# Side-chain swaps in a minibinder against a GIY-YIG endonuclease

The target is a GIY-YIG endonuclease from Caudoviricetes, the tailed phages, and the sequence here may cover just one of its domains. The site is a mostly helical surface where many acidic side chains surround a few nonpolar and aromatic ones.

Target sequence: MSLGPTQAHERIDELGLLDASRNPGTYALQVAAPDGVEAVQRQYLTAKGHPLDDGMAERLAACDTVLYVGRSGDVYDRIMDHVDGEVRRASLLEAFDPVDVRGVWPDDDNTDVAERRRAQALAGPATAVWSDGTVF

Starting binder, 83 residues: QLSRAMRRVLREYRRMRQFQGQREERKLRAIQQAGEDDDDGDSPEARAARRRAAARLHQRARRNRQDMVQHFLQKYRAARAAQ

A model of the two together, with the target as the first chain:
Amino acid sequence: MSLGPTQAHERIDELGLLDASRNPGTYALQVAAPDGVEAVQRQYLTAKGHPLDDGMAERLAACDTVLYVGRSGDVYDRIMDHVDGEVRRASLLEAFDPVDVRGVWPDDDNTDVAERRRAQALAGPATAVWSDGTVF
Amino acid sequence: QLSRAMRRVLREYRRMRQFQGQREERKLRAIQQAGEDDDDGDSPEARAARRRAAARLHQRARRNRQDMVQHFLQKYRAARAAQ
Repeated sequence: MSLGPTQAHERIDELGLLDASRNPGTYALQVAAPDGVEAVQRQYLTAKGHPLDDGMAERLAACDTVLYVGRSGDVYDRIMDHVDGEVRRASLLEAFDPVDVRGVWPDDDNTDVAERRRAQALAGPATAVWSDGTVF
Repeated sequence: QLSRAMRRVLREYRRMRQFQGQREERKLRAIQQAGEDDDDGDSPEARAARRRAAARLHQRARRNRQDMVQHFLQKYRAARAAQ
């Protein structure tokens, strides 16, 4: 079930981070990915016009949880842009809909290094994390 | 007569509306600023593009407000029923 601006706002508020999200930082959205490598590749290919790296598709299909990590100068607005439906989504979000806001980190810098570090910190045996074209 | 739960729902609605309204204003300012900073900002084409961008912004904002109101009314009715 796809996430919209009202639900995303409510999730950020539930996390206690509404005011903090009006600052630079990083964030994580959970996305819906289908079961199975072939379904992941089909959905990604349909949306993007080219396949995922096979290792990345295997990773996304194998994990119970798939997260998209990004960064922004205004995290609240960026999350709203992703869930608004009229804004062109980032690479993974074109293929897989956001379904939850999993975190906001206003203490992280708005840099590629901080984003990657956050993605690596969130990744685990059951959690795949997309960041800037890489899956952790 | 409004219960504590109902007052909380109204407060949440007002805050959500404030945040979304501020986002709309920031995005509108960004559209206007692009025209002020562009060498070709006064061309008919540039002005038309900005008008289209502003129109899309207002349309999205309208839809989001409608969704927000529906969400609020559901929560408000639930709070009233629990009163």

Two binder helices face the site. The first lies against the target's His9, Leu18, Tyr76 and Met80, while the second reaches Pro5, Thr6, Glu10, Asp84 and Glu86. All structures and outcomes below are computed, and none has been tested experimentally. Each candidate is built from, and compared with, the best design so far, called the incumbent. Swapped residues always belong to the binder.

## Candidate 1

Arg52 to Gln is predicted to be advantageous. This position in the second helix has no lasting contact with the target as either residue, so the contacts do not explain the gain. The candidate becomes the incumbent.

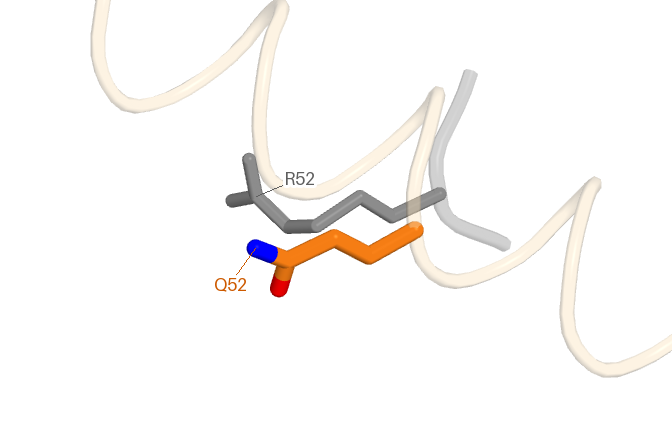
Arg52 to Gln, with no target residue near enough to draw; close-ups show the old side chain in gray, the new one in orange and target residues in blue. The close-ups each come from a single predicted structure, whose polar contacts are dashed; only those that persist from model to model count as bonds in the text.

## Candidate 2

Glu12 to Arg and Arg23 to Tyr, both in the first helix, are together predicted to strengthen binding. Glu12 sits near the like charge of the target's Glu10, whereas arginine forms salt bridges with Glu10 and Asp13. Tyr23 still rests against the target's Asp77 and Met80, but trades salt bridges to Asp81 and Asp84 for a hydrogen bond to Asp81.

Turning repulsion into attraction is a plausible source of the gain, though neither swap is tested alone. Both are carried forward.

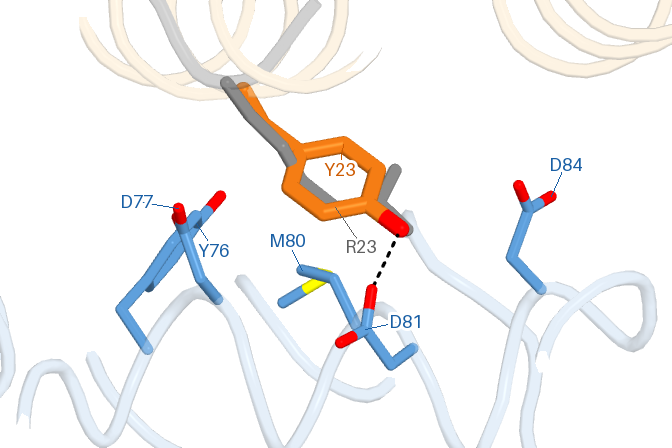
Arg23 to Tyr beside the target's Tyr76, Asp77, Met80, Asp81 and Asp84.

## Candidate 3

Met16 to His, His71 to Met and Phe72 to Tyr are predicted to be tolerated as a set. His16 keeps the target's Thr6 and His9 but lets go of Glu10. In the second helix, Met71 lacks the histidine's hydrogen bond to Glu10, while the new hydroxyl of Tyr72 supplies one. Losses and gains around this glutamate may cancel. The incumbent stays.

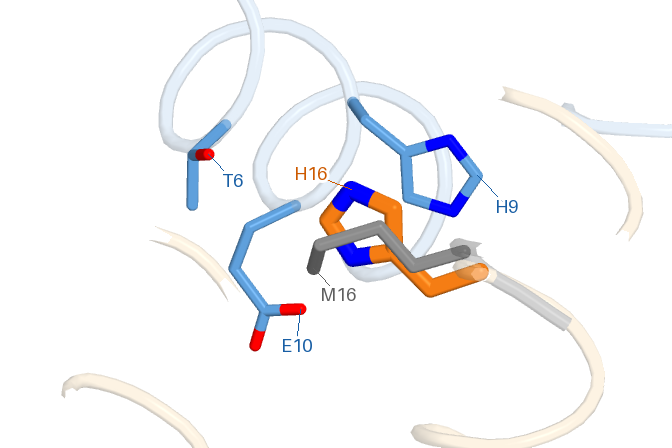
Met16 to His with the target's Thr6, His9 and Glu10.

## Candidate 4

Phe19 to Met is predicted to be harmless, with no clear gain. In the first helix, methionine covers the same target patch as phenylalanine: His9, Leu18, Arg22 and Tyr76. A long, flexible nonpolar chain can apparently stand in for the ring. The incumbent retains Phe19.

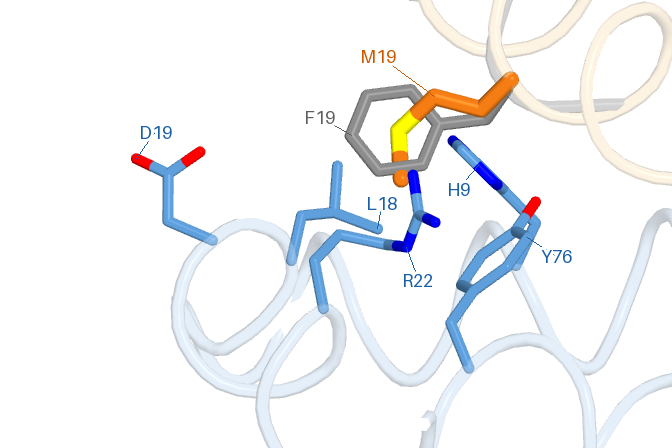
Phe19 to Met among the target's His9, Leu18, Asp19, Arg22 and Tyr76.

## Candidate 5

For Phe19 to Val with Gln22 to Ile, the predicted effect is strongly negative. Valine still meets the target's His9 and Tyr76 but falls short of Leu18 and Arg22. The binder's Gln22 only grazes the target's Arg22, and isoleucine makes no regular contact. The underfilled patch is a likely cause, although both new residues are also beta-branched, which tends to destabilize a helix. Neither swap is kept.

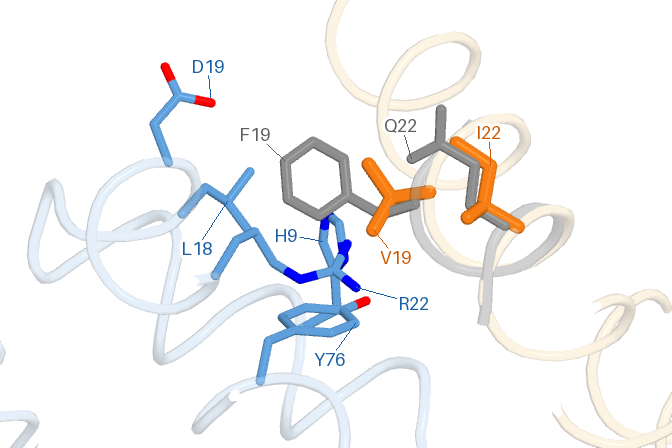
Phe19 to Val and Gln22 to Ile, shown with the target's His9, Leu18, Asp19, Arg22 and Tyr76.

## Candidate 6

The combination of Phe19 to Tyr, Asn64 to Asp and His71 to Asn underperforms in silico. Tyr19 preserves the ring's packing and adds a hydrogen bond to the target's Asp19. Asn71 still hydrogen bonds to the target's Glu10 but no longer packs against it. In the second helix, Asp64 replaces a hydrogen bond to the target's Asp84 with a nearby like charge.

That repulsion is a reasonable suspect, but the binder's Arg12 also loses its salt bridge to Glu10, and the effects cannot be separated. The incumbent stands.

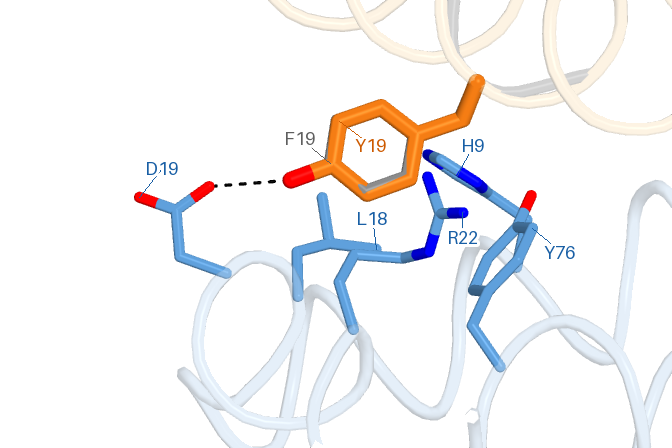
Phe19 to Tyr near the target's His9, Leu18, Asp19, Arg22 and Tyr76.

## Candidate 7

Asp67 to Ser is predicted to be tolerated. The aspartate in the second helix only brushes the target's Thr6, and serine hydrogen bonds to it. The bond brings no clear benefit, perhaps because water serves these hydroxyls about as well. The swap is not adopted.

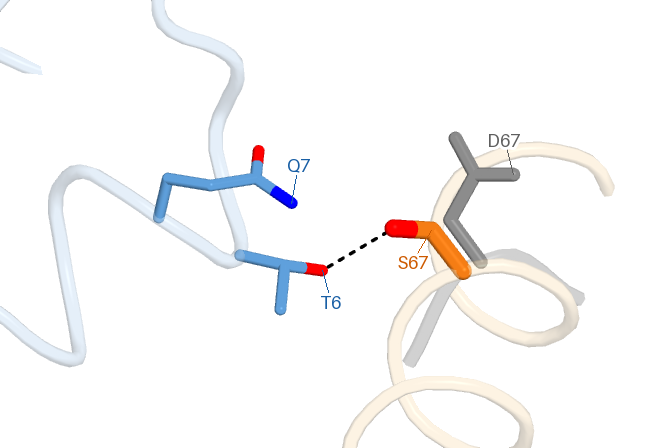
Asp67 to Ser next to the target's Thr6 and Gln7.

## Candidate 8

Phe19 to Leu, Gln20 to Phe and Tyr23 to Glu are jointly predicted to be very damaging. Like valine, leucine misses the target's Leu18 and Arg22. Phe20 gives up a hydrogen bond to the target's Tyr76 and settles against Pro5, Thr6 and His9. Glu23 loses the hydrogen bond to the target's Asp81 and puts a negative charge beside both it and Asp77.

Repulsion and reduced reach at position 19 may each contribute, and the effect of Phe20 alone is unknown. The candidate is dropped.

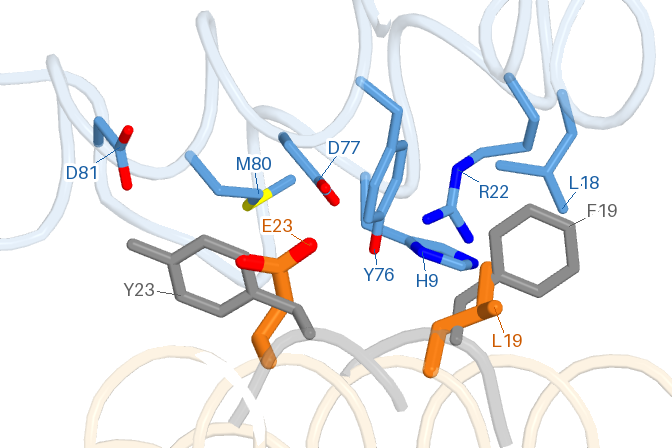
Tyr23 to Glu and Phe19 to Leu, with the target's His9, Leu18, Arg22, Tyr76, Asp77, Met80 and Asp81.

## Candidate 9

Tyr23 to Trp performs about as well as the incumbent in silico. The larger ring keeps the packing against the target's Asp77 and Met80 and the hydrogen bond to Asp81, and extends to Pro5 and Asp84. Elsewhere, the binder's His71 loses its hydrogen bond to Glu10, which may offset the added coverage. Either ring seems to suit the position, and tyrosine stays.

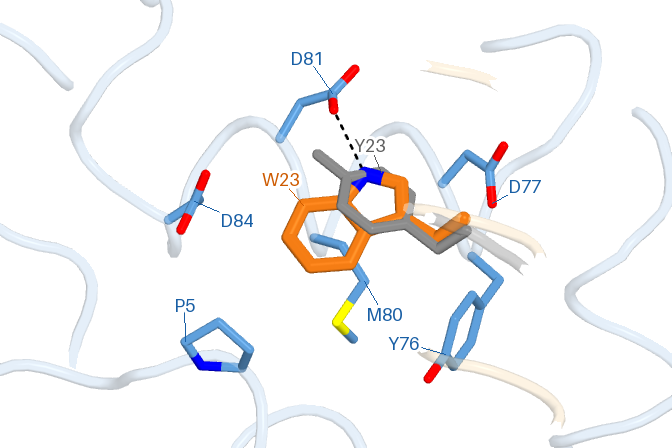
Tyr23 to Trp beside the target's Pro5, Tyr76, Asp77, Met80, Asp81 and Asp84.

## Candidate 10

Arg12 to Tyr is predicted to weaken binding greatly. Arginine's salt bridges with the target's Glu10 and Asp13 disappear, and tyrosine hardly reaches either residue. The binder's Met16 and His71 also stop packing against Glu10. Since this swap stands alone, it suggests that a neutral ring is a poor substitute for a long, positive side chain at this acidic spot. Arg12 remains.

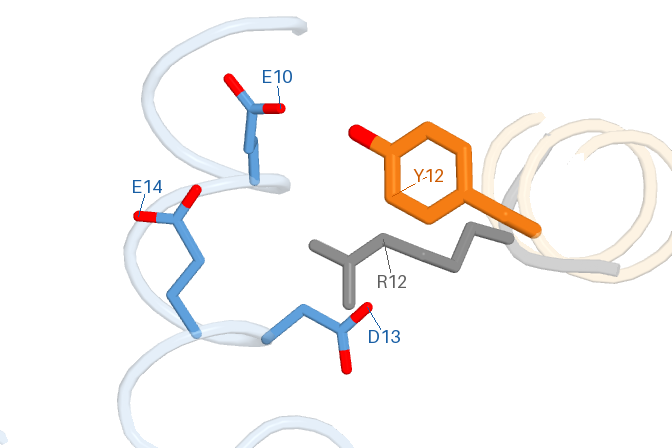
Arg12 to Tyr facing the target's Glu10, Asp13 and Glu14.

## Candidate 11

Arg12 to His is predicted to be harmful, though less so than tyrosine. Histidine lies against the target's Asp13 and hydrogen bonds to it, but is shorter than arginine and mostly neutral, and forms no salt bridge. Holding on to Asp13 may explain the milder loss. The incumbent is unchanged.

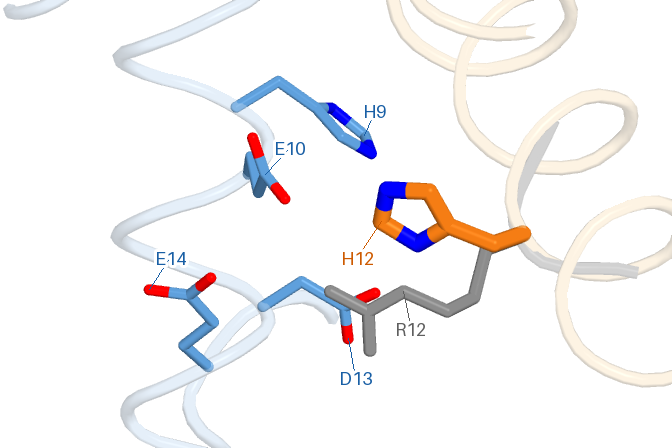
Arg12 to His with the target's His9, Glu10, Asp13 and Glu14.

## Candidate 12

Met16 to Leu with Arg56 to Asn has a roughly neutral predicted effect. Leu16, like the earlier histidine, retains the target's Thr6 and His9 without touching Glu10. In the second helix, Asn56 gives up a salt bridge to Glu86, on a target loop. Both lost contacts appear dispensable in this setting, but neither swap is taken up.

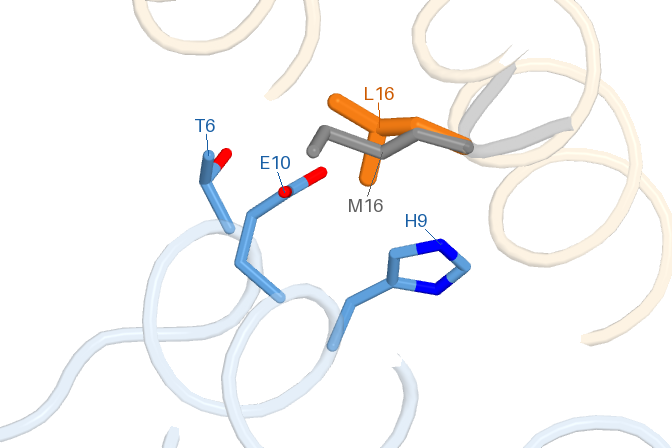
Met16 to Leu against the target's Thr6, His9 and Glu10.

## Candidate 13

Tyr13 to Phe, Phe19 to Met and Gln20 to Met together outperform the incumbent in silico. Position 13 in the first helix stays clear of the target, and Met19 again spans the target's His9, Leu18, Arg22 and Tyr76. Met20 exchanges glutamine's hydrogen bond to Tyr76 for nonpolar contact with Pro5.

Met19 alone made little difference, so the gain may come from the new packing, an indirect effect of Phe13, or the combination. All three swaps enter the new incumbent.

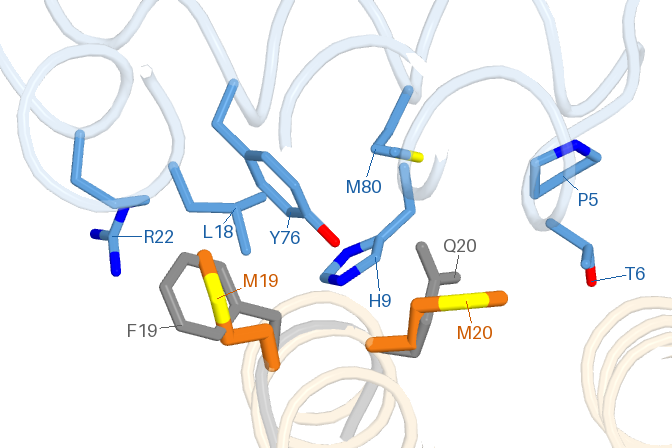
Phe19 to Met and Gln20 to Met among the target's Pro5, Thr6, His9, Leu18, Arg22, Tyr76 and Met80.

## Candidate 14

Tyr23 to Glu with Arg26 to Asp is predicted to be severely damaging. In the incumbent's first helix, Tyr23 hydrogen bonds to the side chain and backbone of the target's Asp81, and Arg26 pairs with Asp77 despite lying near the target's positive Arg22. The model cannot place this candidate reliably, so its contacts are unknown. Bringing more carboxylates toward those aspartates probably causes repulsion. Both swaps are discarded.

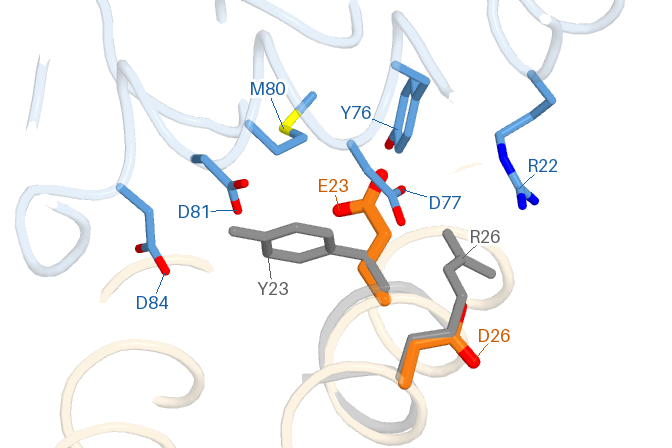
Tyr23 to Glu and Arg26 to Asp, laid onto the incumbent's pose beside the target's Arg22, Tyr76, Asp77, Met80, Asp81 and Asp84.

## Candidate 15

Asp38 to Ala and His58 to Leu are predicted to be harmless. Position 38 is in a binder loop and position 58 in the second helix. Neither engages the target consistently before or after, which fits the lack of change. The incumbent stays.

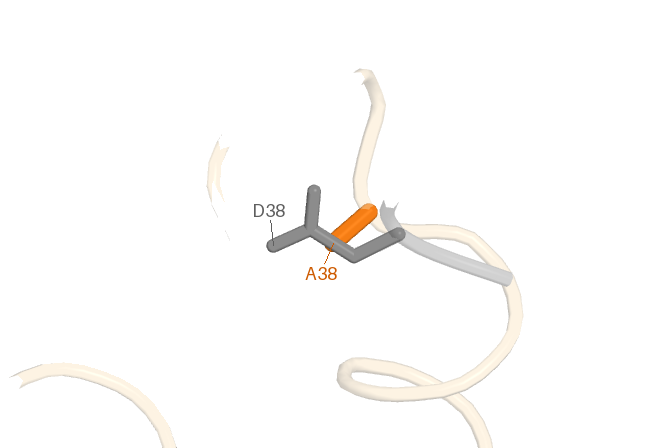
Asp38 to Ala, with no target residue close enough to show.

## Candidate 16

The predicted effect of Met20 to Ser with Arg60 to Met is sharply negative. Serine loses the packing against the target's Pro5 and only skims Tyr76. In the second helix, Met60 still touches the target's Asp84 but cannot make arginine's salt bridges to Asp84 and Glu86. The binder's Arg56 and Asn64 also lose their bonds to these acids. Lost packing and lost charge pairing could both matter, and neither swap is kept.

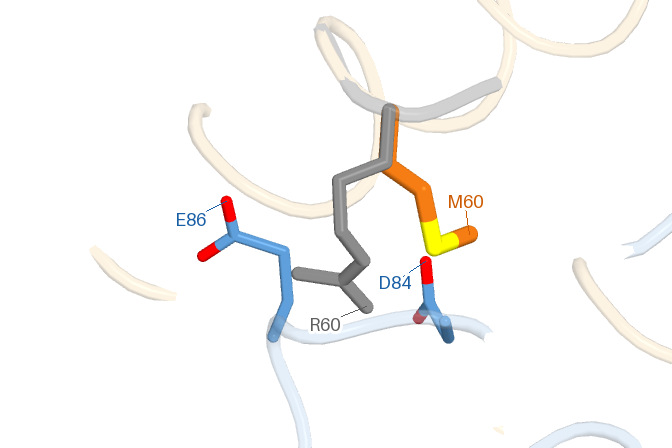
Arg60 to Met near the target's Asp84 and Glu86.

## The resulting design

Candidate 13 is the best overall. It carries Glu12 to Arg, Tyr13 to Phe, Phe19 to Met, Gln20 to Met, Arg23 to Tyr and Arg52 to Gln. It far outperforms the starting binder in silico, and its interface is modelled with confidence.

Final sequence: QLSRAMRRVLRRFRRMRQMMGQYEERKLRAIQQAGEDDDDGDSPEARAARRQAAARLHQRARRNRQDMVQHFLQKYRAARAAQ

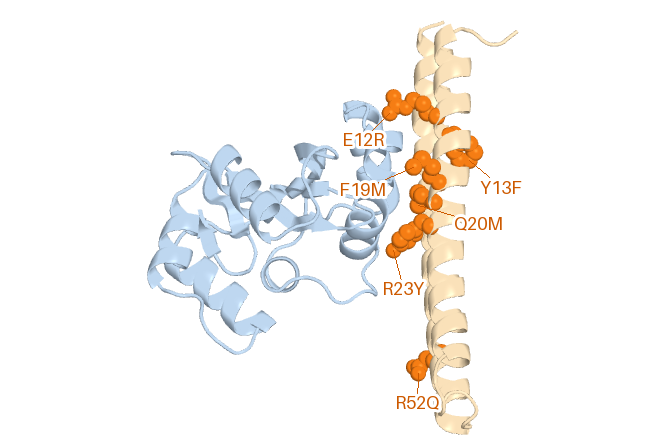
The whole final complex, with the target in pale blue, the binder in pale orange and side chains that differ from the start as orange spheres.

## What this target wants

The predictions favor a nonpolar core bordered by positive charge. Binder position 19 does best with Met or Phe, which span the target's His9, Leu18, Arg22 and Tyr76. Met20 against Pro5 belongs to the best combination, and position 23 accepts Tyr or Trp, which cover Met80 and hydrogen bond to Asp81. Positions 16 and 71, over Thr6, appear more forgiving.

The clearest single preference is for Arg at binder position 12, facing the target's Asp13 and Glu10, though only the Asp13 salt bridge persists in the final model. Arg60 near Asp84 and Glu86, Arg26 near Asp77 and Asn64 near Asp84 also look worth keeping, on evidence from combined swaps. The binder's Arg15 and Lys27 pair with Asp19 and Asp81 but are never varied.

The predictions disfavor Tyr or His at position 12. With less certainty, they also argue against acidic residues at 23, 26 and 64, Val or Leu at 19, and Ser20 together with Met60. An extra hydrogen bond or a larger ring does not by itself guarantee a predicted gain.